# Fitting a nanobody to a helical face of the signal recognition particle

How does a binder grip a surface where charged groups sit right beside oily ones? Covering a hydrocarbon side chain is usually favorable, but covering a charge strips away water that must be replaced by a polar partner. That was the problem posed by our target, a signal recognition particle protein from Hyphomicrobiales, whose helices presented acids, bases, leucines and aromatic rings together.

The target sequence, possibly a single domain, was: MADTNYDLAESLGNLIAAEEFCDLSYNQDAIASFIEQKVPADDLEFVNSLDTDILYASDQLSEMSGSRKTAFCTQIKRTAKHYGFSK

The starting nanobody, a VHH of 122 residues, was: QVQLVESGGGSVQPGESLRLSCQASGRLSSLNVVAWYRQAPGKQRELVARITSYGRIIYGDSAWGRFTISRDNTRNTVYLQMTSLNVEDTAVYYCNGRRLNPIHLEDYDDYWGRGTQVTVSS

Co-folded model of the target and the binder:
């Protein structure tokens, strides 16, 4: 099936890129389960899109510091907890 | 609320070019994604091109390397440059904007323009 969910790949990519930036350590089984639940097994393009989104997000994050980083990472921690990616 | 207004459509002959514009009434930078879709009579709406706020671009199959999407945040506008047009490109072209939800990854706000007609005929 041809319609890759590029919006989901971008949203998940932002969250994954923030793992190292916000000093978090995600549960890899939780990430795998999320993908298995939300992404069709025959959608081979999703992972390629996700990898690209992680690279773009990581590059943009490197320019963030100070109070912007604190606010951003505070929200990332809430989102990661919501999905069970972190404690 | 963001309103999106398309312009630049019209009638052209095969082989010619058109540039579509999508101007946002609010801040374009508040949208994570802007995309062009098209719908020909009797067909389902299909993705033509997609650009993120970080500049990542995805083209649909219909673009075939002939179309270029670009974004100008200072003018609050997204463009679709279409070249080598053919009769199969005849459709209404819609601008779509999405604001992704930072808490619920599957949610987004969805904004659509009214569309602009592109007709390619000899």
């Amino acid at each position: 099936m041809a319609d890759t969910n590029y919006d989901l790949a971008e949203s998940l990519g932002n969250l994954i890129a923030a793992e190292e930036f916000c000093d978090l350590s995600y549960n890899q089984d939780a990430i795998a389960s999320f993908i298995e639940q939300k992404v069709p097994a025959d959608d081979l393009e999703f992972v390629n899109s996700l990898d690209t989104d992680i690279l773009y997000a990581s590059d943009q994050l490197s320019e963030m510091s100070g109070s912007r980083k604190t606010a951003f990472c505070t929200q990332i921690k809430r989102t990661a907890k919501h999905y069970g990616f972190s404690k | 609320q963001v309103q999106l207004v398309e312009s630049g459509g019209g009638s052209v002959q095969p082989g010619e070019s058109l540039r579509l514009s999508c101007q946002a009434s609010g801040r374009l930078s508040s949208l994570n994604v802007v995309a062009w879709y098209r719908q020909a009579p009797g067909k389902q709406r299909e993705l033509v091109a997609r650009i993120t706020s970080y500049g990542r671009i995805i083209y649909g199959d219909s673009a075939w390397g002939r179309f270029t999407i670009s974004r100008d945040n200072t003018r609050n506008t997204v463009y679709l440059q279409m070249t080598s047009l053919n009769v199969e490109d005849t459709a209404v072209y819609y601008c779509n904007g999405r604001r992704l939800n930072p808490i619920h990854l599957e949610d987004y706000d969805d904004y659509w323009g009214r569309g602009t007609q592109v007709t390619v005929s000899s």

All structures and outcomes here came from computation, and none from experiment. Residues were numbered sequentially along each chain, without an antibody scheme. Each trial made substitutions in the best design so far, the incumbent, and was judged against it.

## Trial 1: Y54L+L100H+L105I

We began in two binder loops. In CDR2, Tyr54 rested against target Gln60. In CDR3, Leu100 covered target Asp7 and Glu10, while Leu105 sat among target Ser11, Leu12, Phe34 and Tyr83.

Predicted affinity rose, and this design became the incumbent. Leu54 still met Gln60, His100 added hydrogen bonds to target Asp7 and Ser11, and Ile105 also reached target Leu8. Histidine plausibly suited the acidic patch better than leucine had, but the substitutions came together, so none could claim the credit.

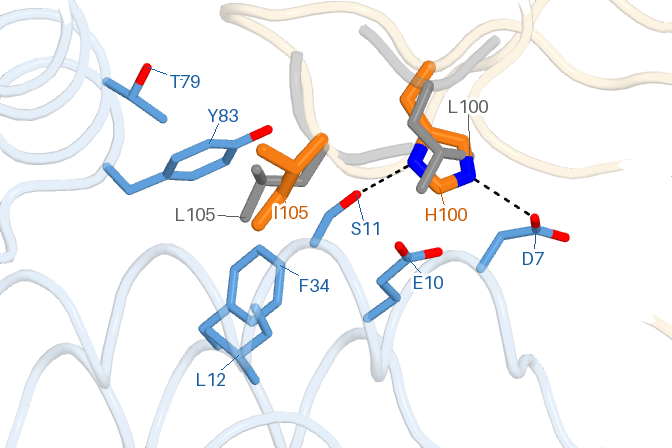
L105I and L100H near target Asp7, Glu10, Ser11, Phe34 and Tyr83, with old side chains gray, new ones orange and target residues blue. The close-ups each come from a single predicted structure, whose polar contacts are dashed; a bond that most other predictions lack is treated as absent in the text.

## Trial 2: N32I

Asn32, in the binder's CDR1, only grazed target Glu10. With isoleucine there, the design ranked worse and was set aside. Ile32 found no lasting contact, and binder His100 lost its hydrogen bond to target Asp7, although CDR2 gained contacts. The asparagine may have helped indirectly, by positioning its neighbors.

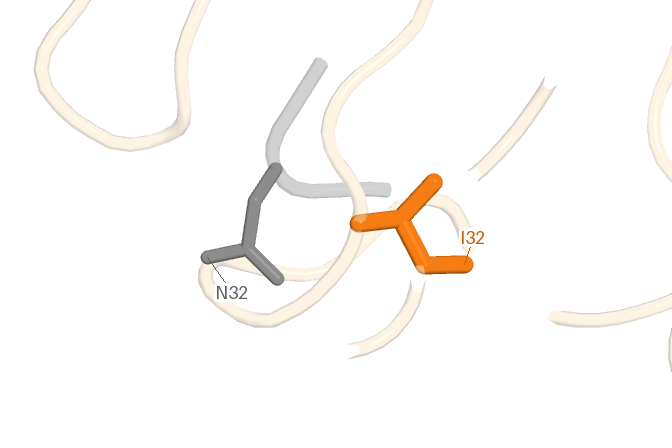
N32I, with no target residue near enough to be drawn.

## Trial 3: N32W+G55P+R98G

Here a change at Asn32 was combined with changes at binder Gly55, which brushed target Tyr56, and binder Arg98, which formed a salt bridge with target Asp7.

Computed binding went down sharply, and the incumbent stayed. The complex could not be placed reliably, leaving no contacts to interpret. Removing a charge pair, constraining a glycine position and inserting a bulky ring were all possible causes.

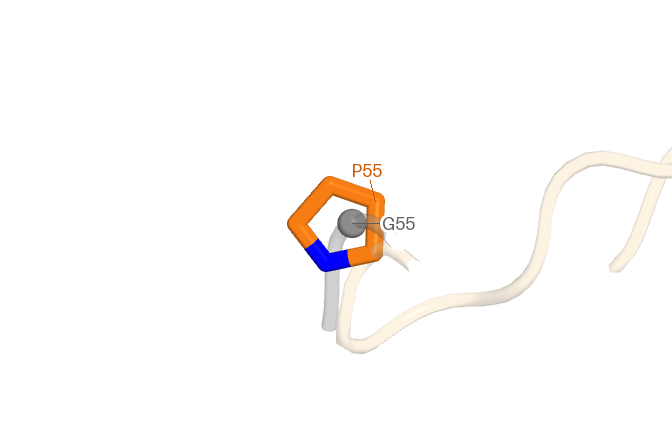
G55P, with no target residue within drawing distance.

## Trial 4: R50Y+G55Q+R56M

These substitutions all lay in CDR2, at Gly55 and two arginines. Binder Arg50 touched target Tyr6 and paired with Asp7. Binder Arg56 paired with target Asp53, lay along Thr52 and Tyr56, and hydrogen-bonded to the backbone of Ser49.

The variant ranked far worse and was dropped. Again, no trustworthy arrangement emerged. Losing two positive charges opposite target acids was a likely reason, though Gln55 could have contributed.

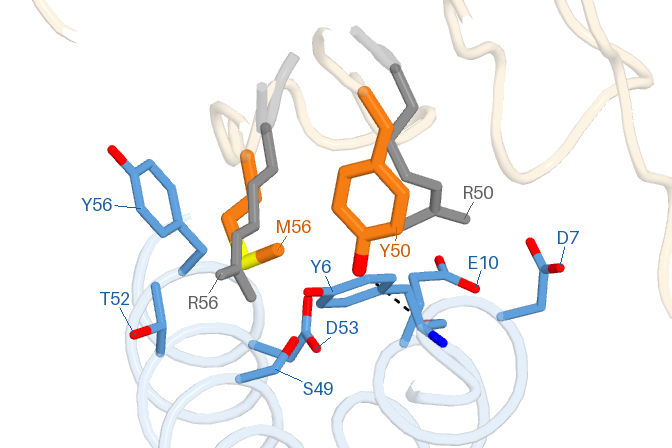
R56M and R50Y beside target Tyr6, Asp7, Ser49, Asp53 and Tyr56.

## Trial 5: I105Y

Binder Ile105 occupied a pocket lined by target Leu8, Ser11, Leu12, Phe34 and Tyr83, its backbone hydrogen-bonded to Tyr83. With tyrosine, predicted affinity fell steeply, so isoleucine remained.

Tyr105 lacked the Leu12 and Phe34 contacts and the backbone bond. Next door, binder Glu106 lost its salt bridge to target Lys38. This largely nonpolar pocket probably could not accommodate a ring tipped with a hydroxyl.

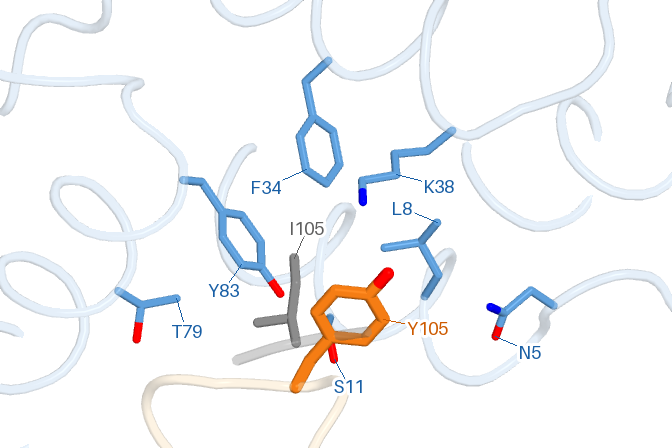
I105Y among target Leu8, Ser11, Phe34, Lys38 and Tyr83.

## Trial 6: I58M

Back in CDR2, Ile58 leaned on target Tyr6. Methionine was predicted to be harmful and was not kept. It still touched Tyr6, but despite some new CDR2 contacts, hydrogen bonds vanished from binder Arg56 to target Ser49 and from binder His100 to target Asp7. Perhaps the stiffer, branched isoleucine held the surfaces in better register.

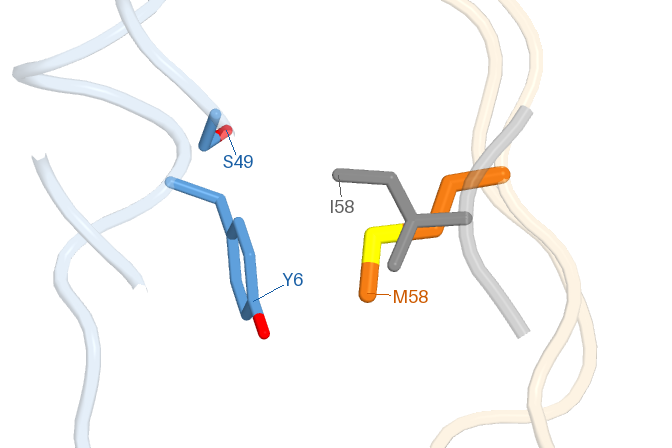
I58M next to target Tyr6 and Ser49.

## Trial 7: R56S

This time binder Arg56 was changed alone, where it spanned target Ser49, Thr52, Asp53 and Tyr56. The result was a large fall in predicted affinity, and arginine stayed.

Ser56 reached only target Tyr56. Binder Arg50 switched its salt bridge from target Asp7 to Asp53, and binder His100 lost its hydrogen bonds. The long, charged side chain had apparently anchored the alignment of the wider interface.

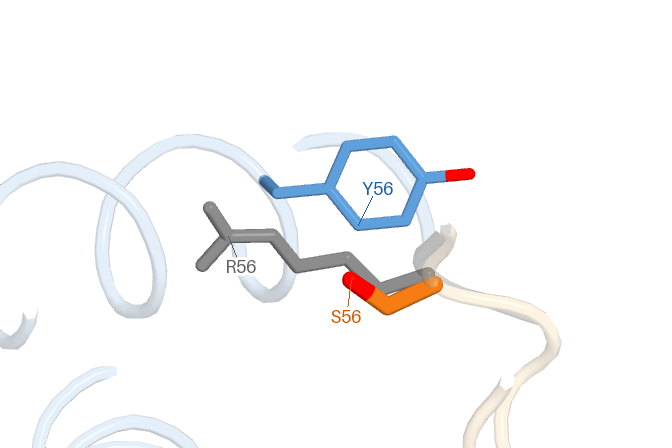
R56S with target Tyr56, the old binder overlaid on the new pose.

## Trial 8: I105R

Arginine next replaced binder Ile105, in the pocket around target Leu8, Leu12 and Phe34. The design ranked far worse, leaving the incumbent in place. No dependable binding geometry was obtained, but burying a charge among nonpolar side chains would be expected to cost heavily.

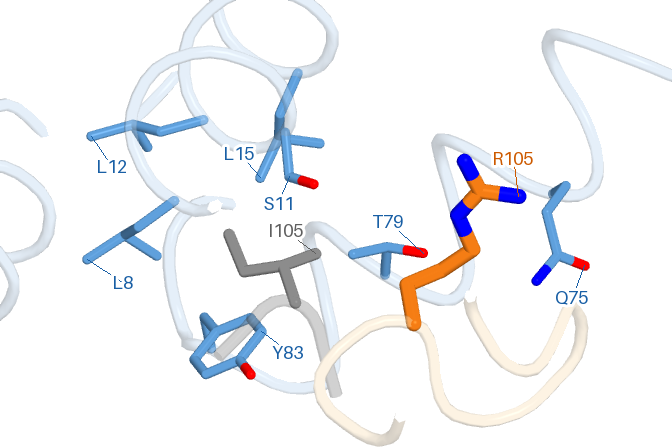
I105R overlaid on the earlier design's pose, near target Leu8, Leu12, Leu15 and Tyr83.

## Trial 9: I105F

What about phenylalanine for Ile105, facing those same pocket walls? It was predicted to be harmless but no improvement, so isoleucine was retained.

Phe105 kept the Phe34 contact and the backbone bond to Tyr83, trading target Leu12 for Thr79. An aromatic ring could therefore fit, which suggested that tyrosine's difficulty had been its hydroxyl.

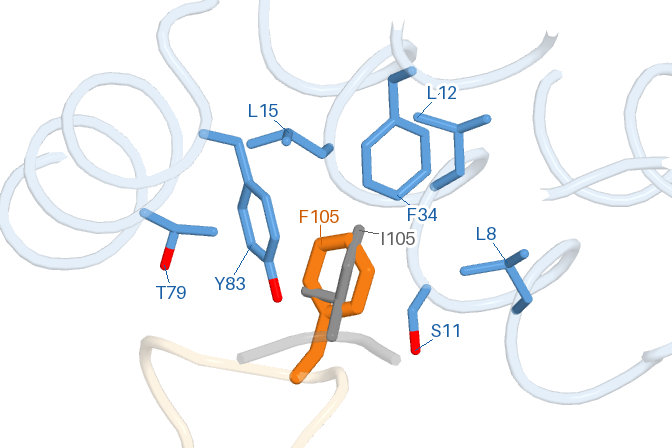
I105F surrounded by target Leu8, Leu12, Phe34, Thr79 and Tyr83.

## Trial 10: G55Y+I103F+I105V

In the incumbent, Gly55 skimmed target Tyr56, Ile103 lay against target His82, and Ile105 sat in its pocket. Changing all three sent computed binding down, and none of the substitutions was carried forward.

Tyr55 still scarcely met the target, while Phe103 contacted target Gln75 and Arg78. Val105 no longer reached target Leu8 or Leu12. An underfilled pocket was a reasonable explanation, although valine was never tested alone.

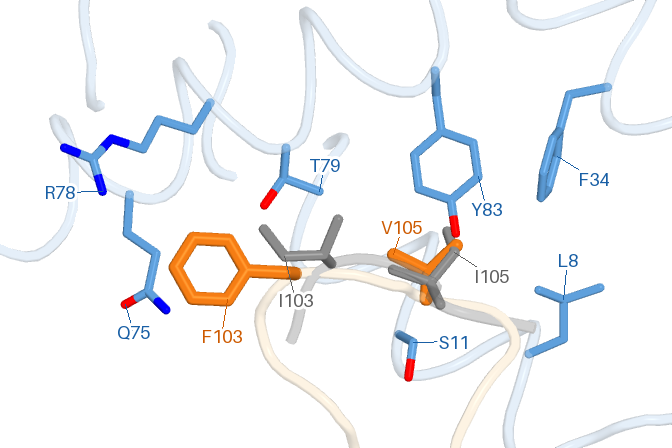
I105V and I103F with target Leu8, Phe34, Gln75, Arg78 and Tyr83.

## Trial 11: Y108P

Farther along CDR3, Tyr108 rested on target Asp7. The proline variant ranked worse and was discarded. Pro108 made no persistent contact, and binder His100 lost its hydrogen bond to Asp7. Either the missing aromatic ring or proline's constraint on the backbone could have unsettled this patch.

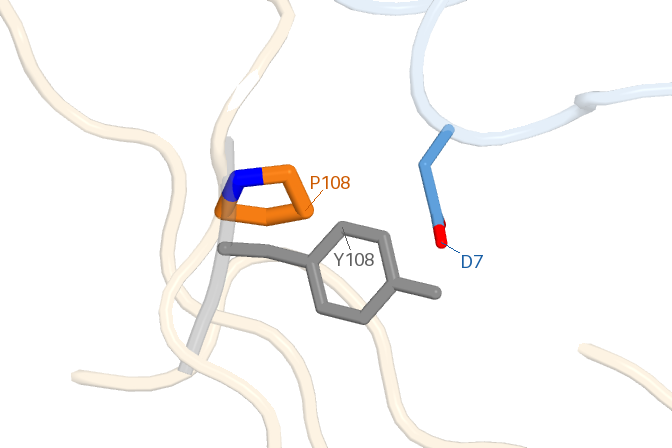
Y108P beside target Asp7.

## Trial 12: I103E

Binder Ile103, lying against target His82, was replaced with glutamate. Computed binding went up, giving us a new incumbent.

Glu103 made only glancing contact with target Gln75, Arg78, Thr79, His82 and Tyr83, so packing did not explain the gain. A carboxylate may have suited this polar neighborhood, with the positive charge of Arg78 nearby.

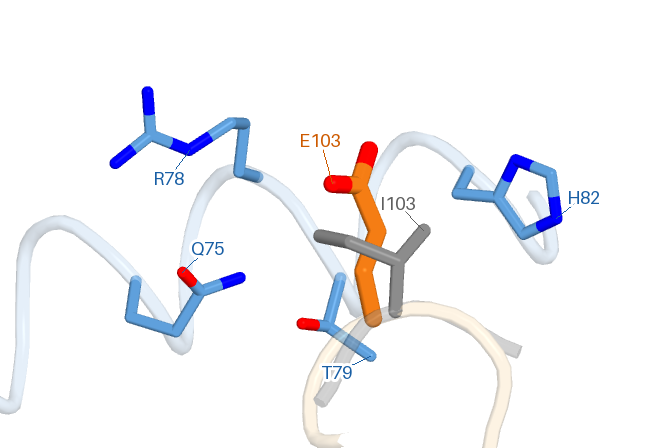
I103E near target Gln75, Arg78, Thr79 and His82.

## Trial 13: L54Y

Binder Leu54, touching target Gln60, was returned to its original tyrosine. Predicted affinity was essentially unchanged, and leucine stayed. The ring kept Gln60 and added target Tyr56 without evident benefit. This hinted that the first trial's gain had come mainly from its CDR3 substitutions.

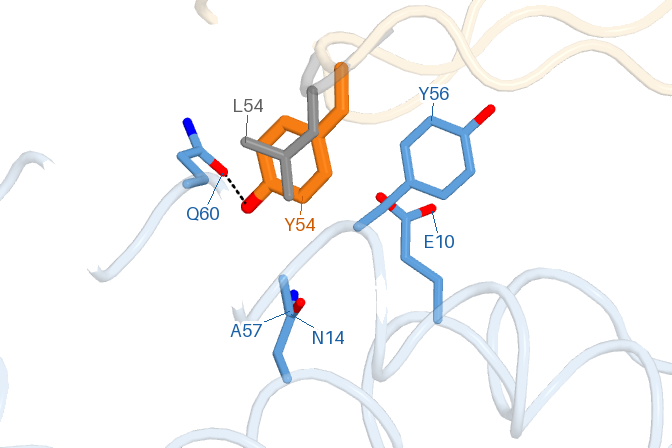
L54Y facing target Tyr56, Ala57 and Gln60.

## Trial 14: H104Y

Binder His104 both pressed against target His82 and hydrogen-bonded to it. With tyrosine, the design ranked better and took over as incumbent.

Tyr104 kept the contact without the hydrogen bond, and binder Glu106 now touched target Phe34. The larger ring perhaps offered a better packing surface, or settled the loop more favorably.

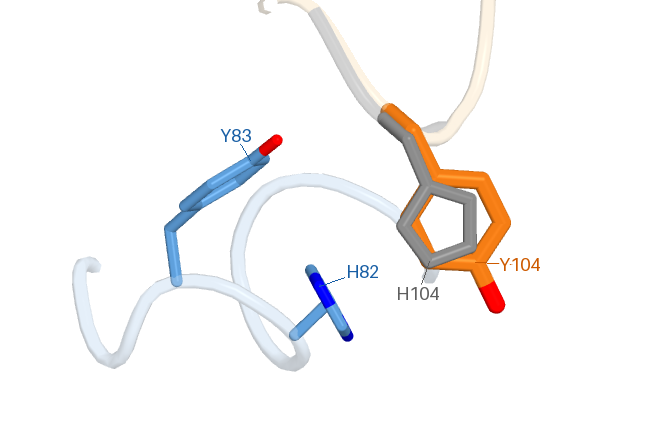
H104Y alongside target His82 and Tyr83.

## Trial 15: I57T+E106D+Y108F

Binder Ile57 had no stable target contact, and binder Tyr108 met target Asp7. Binder Glu106 touched target Phe34, paired with Lys38 and hydrogen-bonded to Tyr83. Together, the substitutions were predicted to be harmful, and the incumbent held.

Thr57 remained out of contact, and Phe108 added target Leu8. Asp106 preserved the polar links but lost Phe34, while binder Ile105 lost Leu8. The shorter acid may have tugged the loop, though its effect was not isolated.

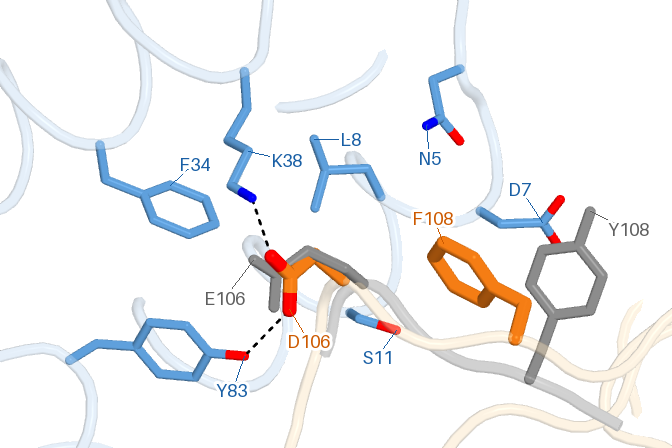
E106D and Y108F with target Asp7, Leu8, Phe34, Lys38 and Tyr83.

## Trial 16: N32I

Binder Asn32, still at the fringe of target Glu10, was again changed to isoleucine, now with Glu103 and Tyr104 in the binder. Predicted affinity fell sharply, and asparagine was kept.

Ile32 hardly engaged Glu10, while binder His100 lost its contact with that residue and its hydrogen bond to target Asp7. Seeing that bond disappear in both backgrounds supported an indirect role for Asn32.

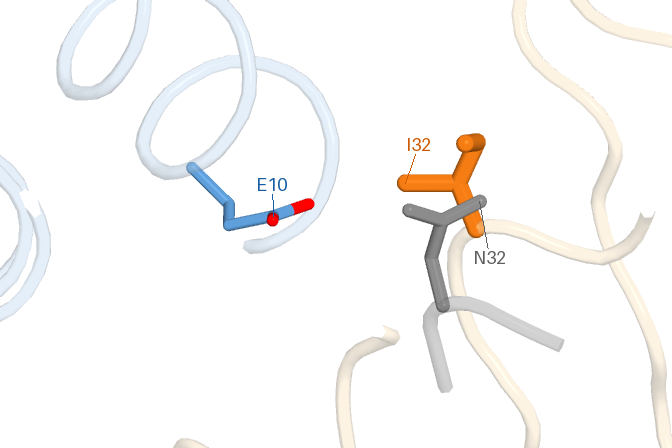
N32I next to target Glu10.

## The resulting design

The best design overall came from trial 14 and carried Y54L+L100H+I103E+H104Y+L105I. It ranked far better than the start, with a moderately confident predicted interface in which binder Glu103 formed a salt bridge to target Arg78.

Its sequence was: QVQLVESGGGSVQPGESLRLSCQASGRLSSLNVVAWYRQAPGKQRELVARITSLGRIIYGDSAWGRFTISRDNTRNTVYLQMTSLNVEDTAVYYCNGRRHNPEYIEDYDDYWGRGTQVTVSS

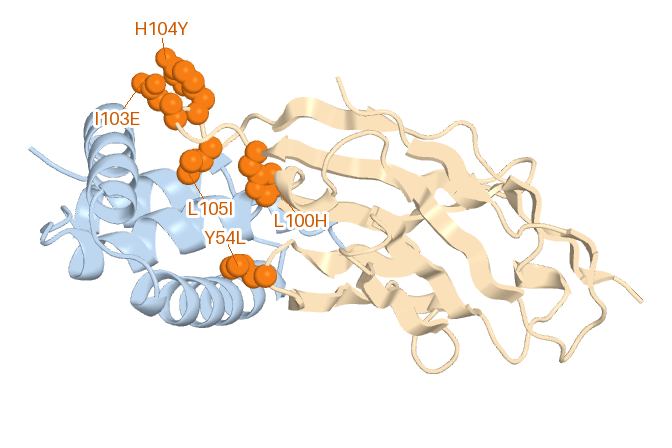
The whole final complex, with the target pale blue, the binder pale orange and side chains that differ from the start as orange spheres.

## What this target wanted from a binder

On the acidic side of the site, the predictions favored positive and hydrogen-bonding partners. Binder Arg56, opposite target Asp53, had the clearest support. Binder Arg50, Arg98 and His100 converged on target Asp7, though each was changed only in combination.

In the pocket formed by target Leu8, Leu12, Phe34 and Tyr83, they favored a substantial nonpolar side chain at binder position 105, either isoleucine or phenylalanine. Around it, the preferred binder had Glu103 near target Arg78, Tyr104 against target His82, and Glu106 reaching target Lys38. Elsewhere it retained Asn32, Ile58 and Tyr108, while position 54 accepted leucine or tyrosine.

The predictions argued against tyrosine or arginine in the pocket, a short serine at binder position 56, methionine at 58 and proline at 108. They also disfavored isoleucine at 32, where a residue that scarcely met the target still mattered to computed binding.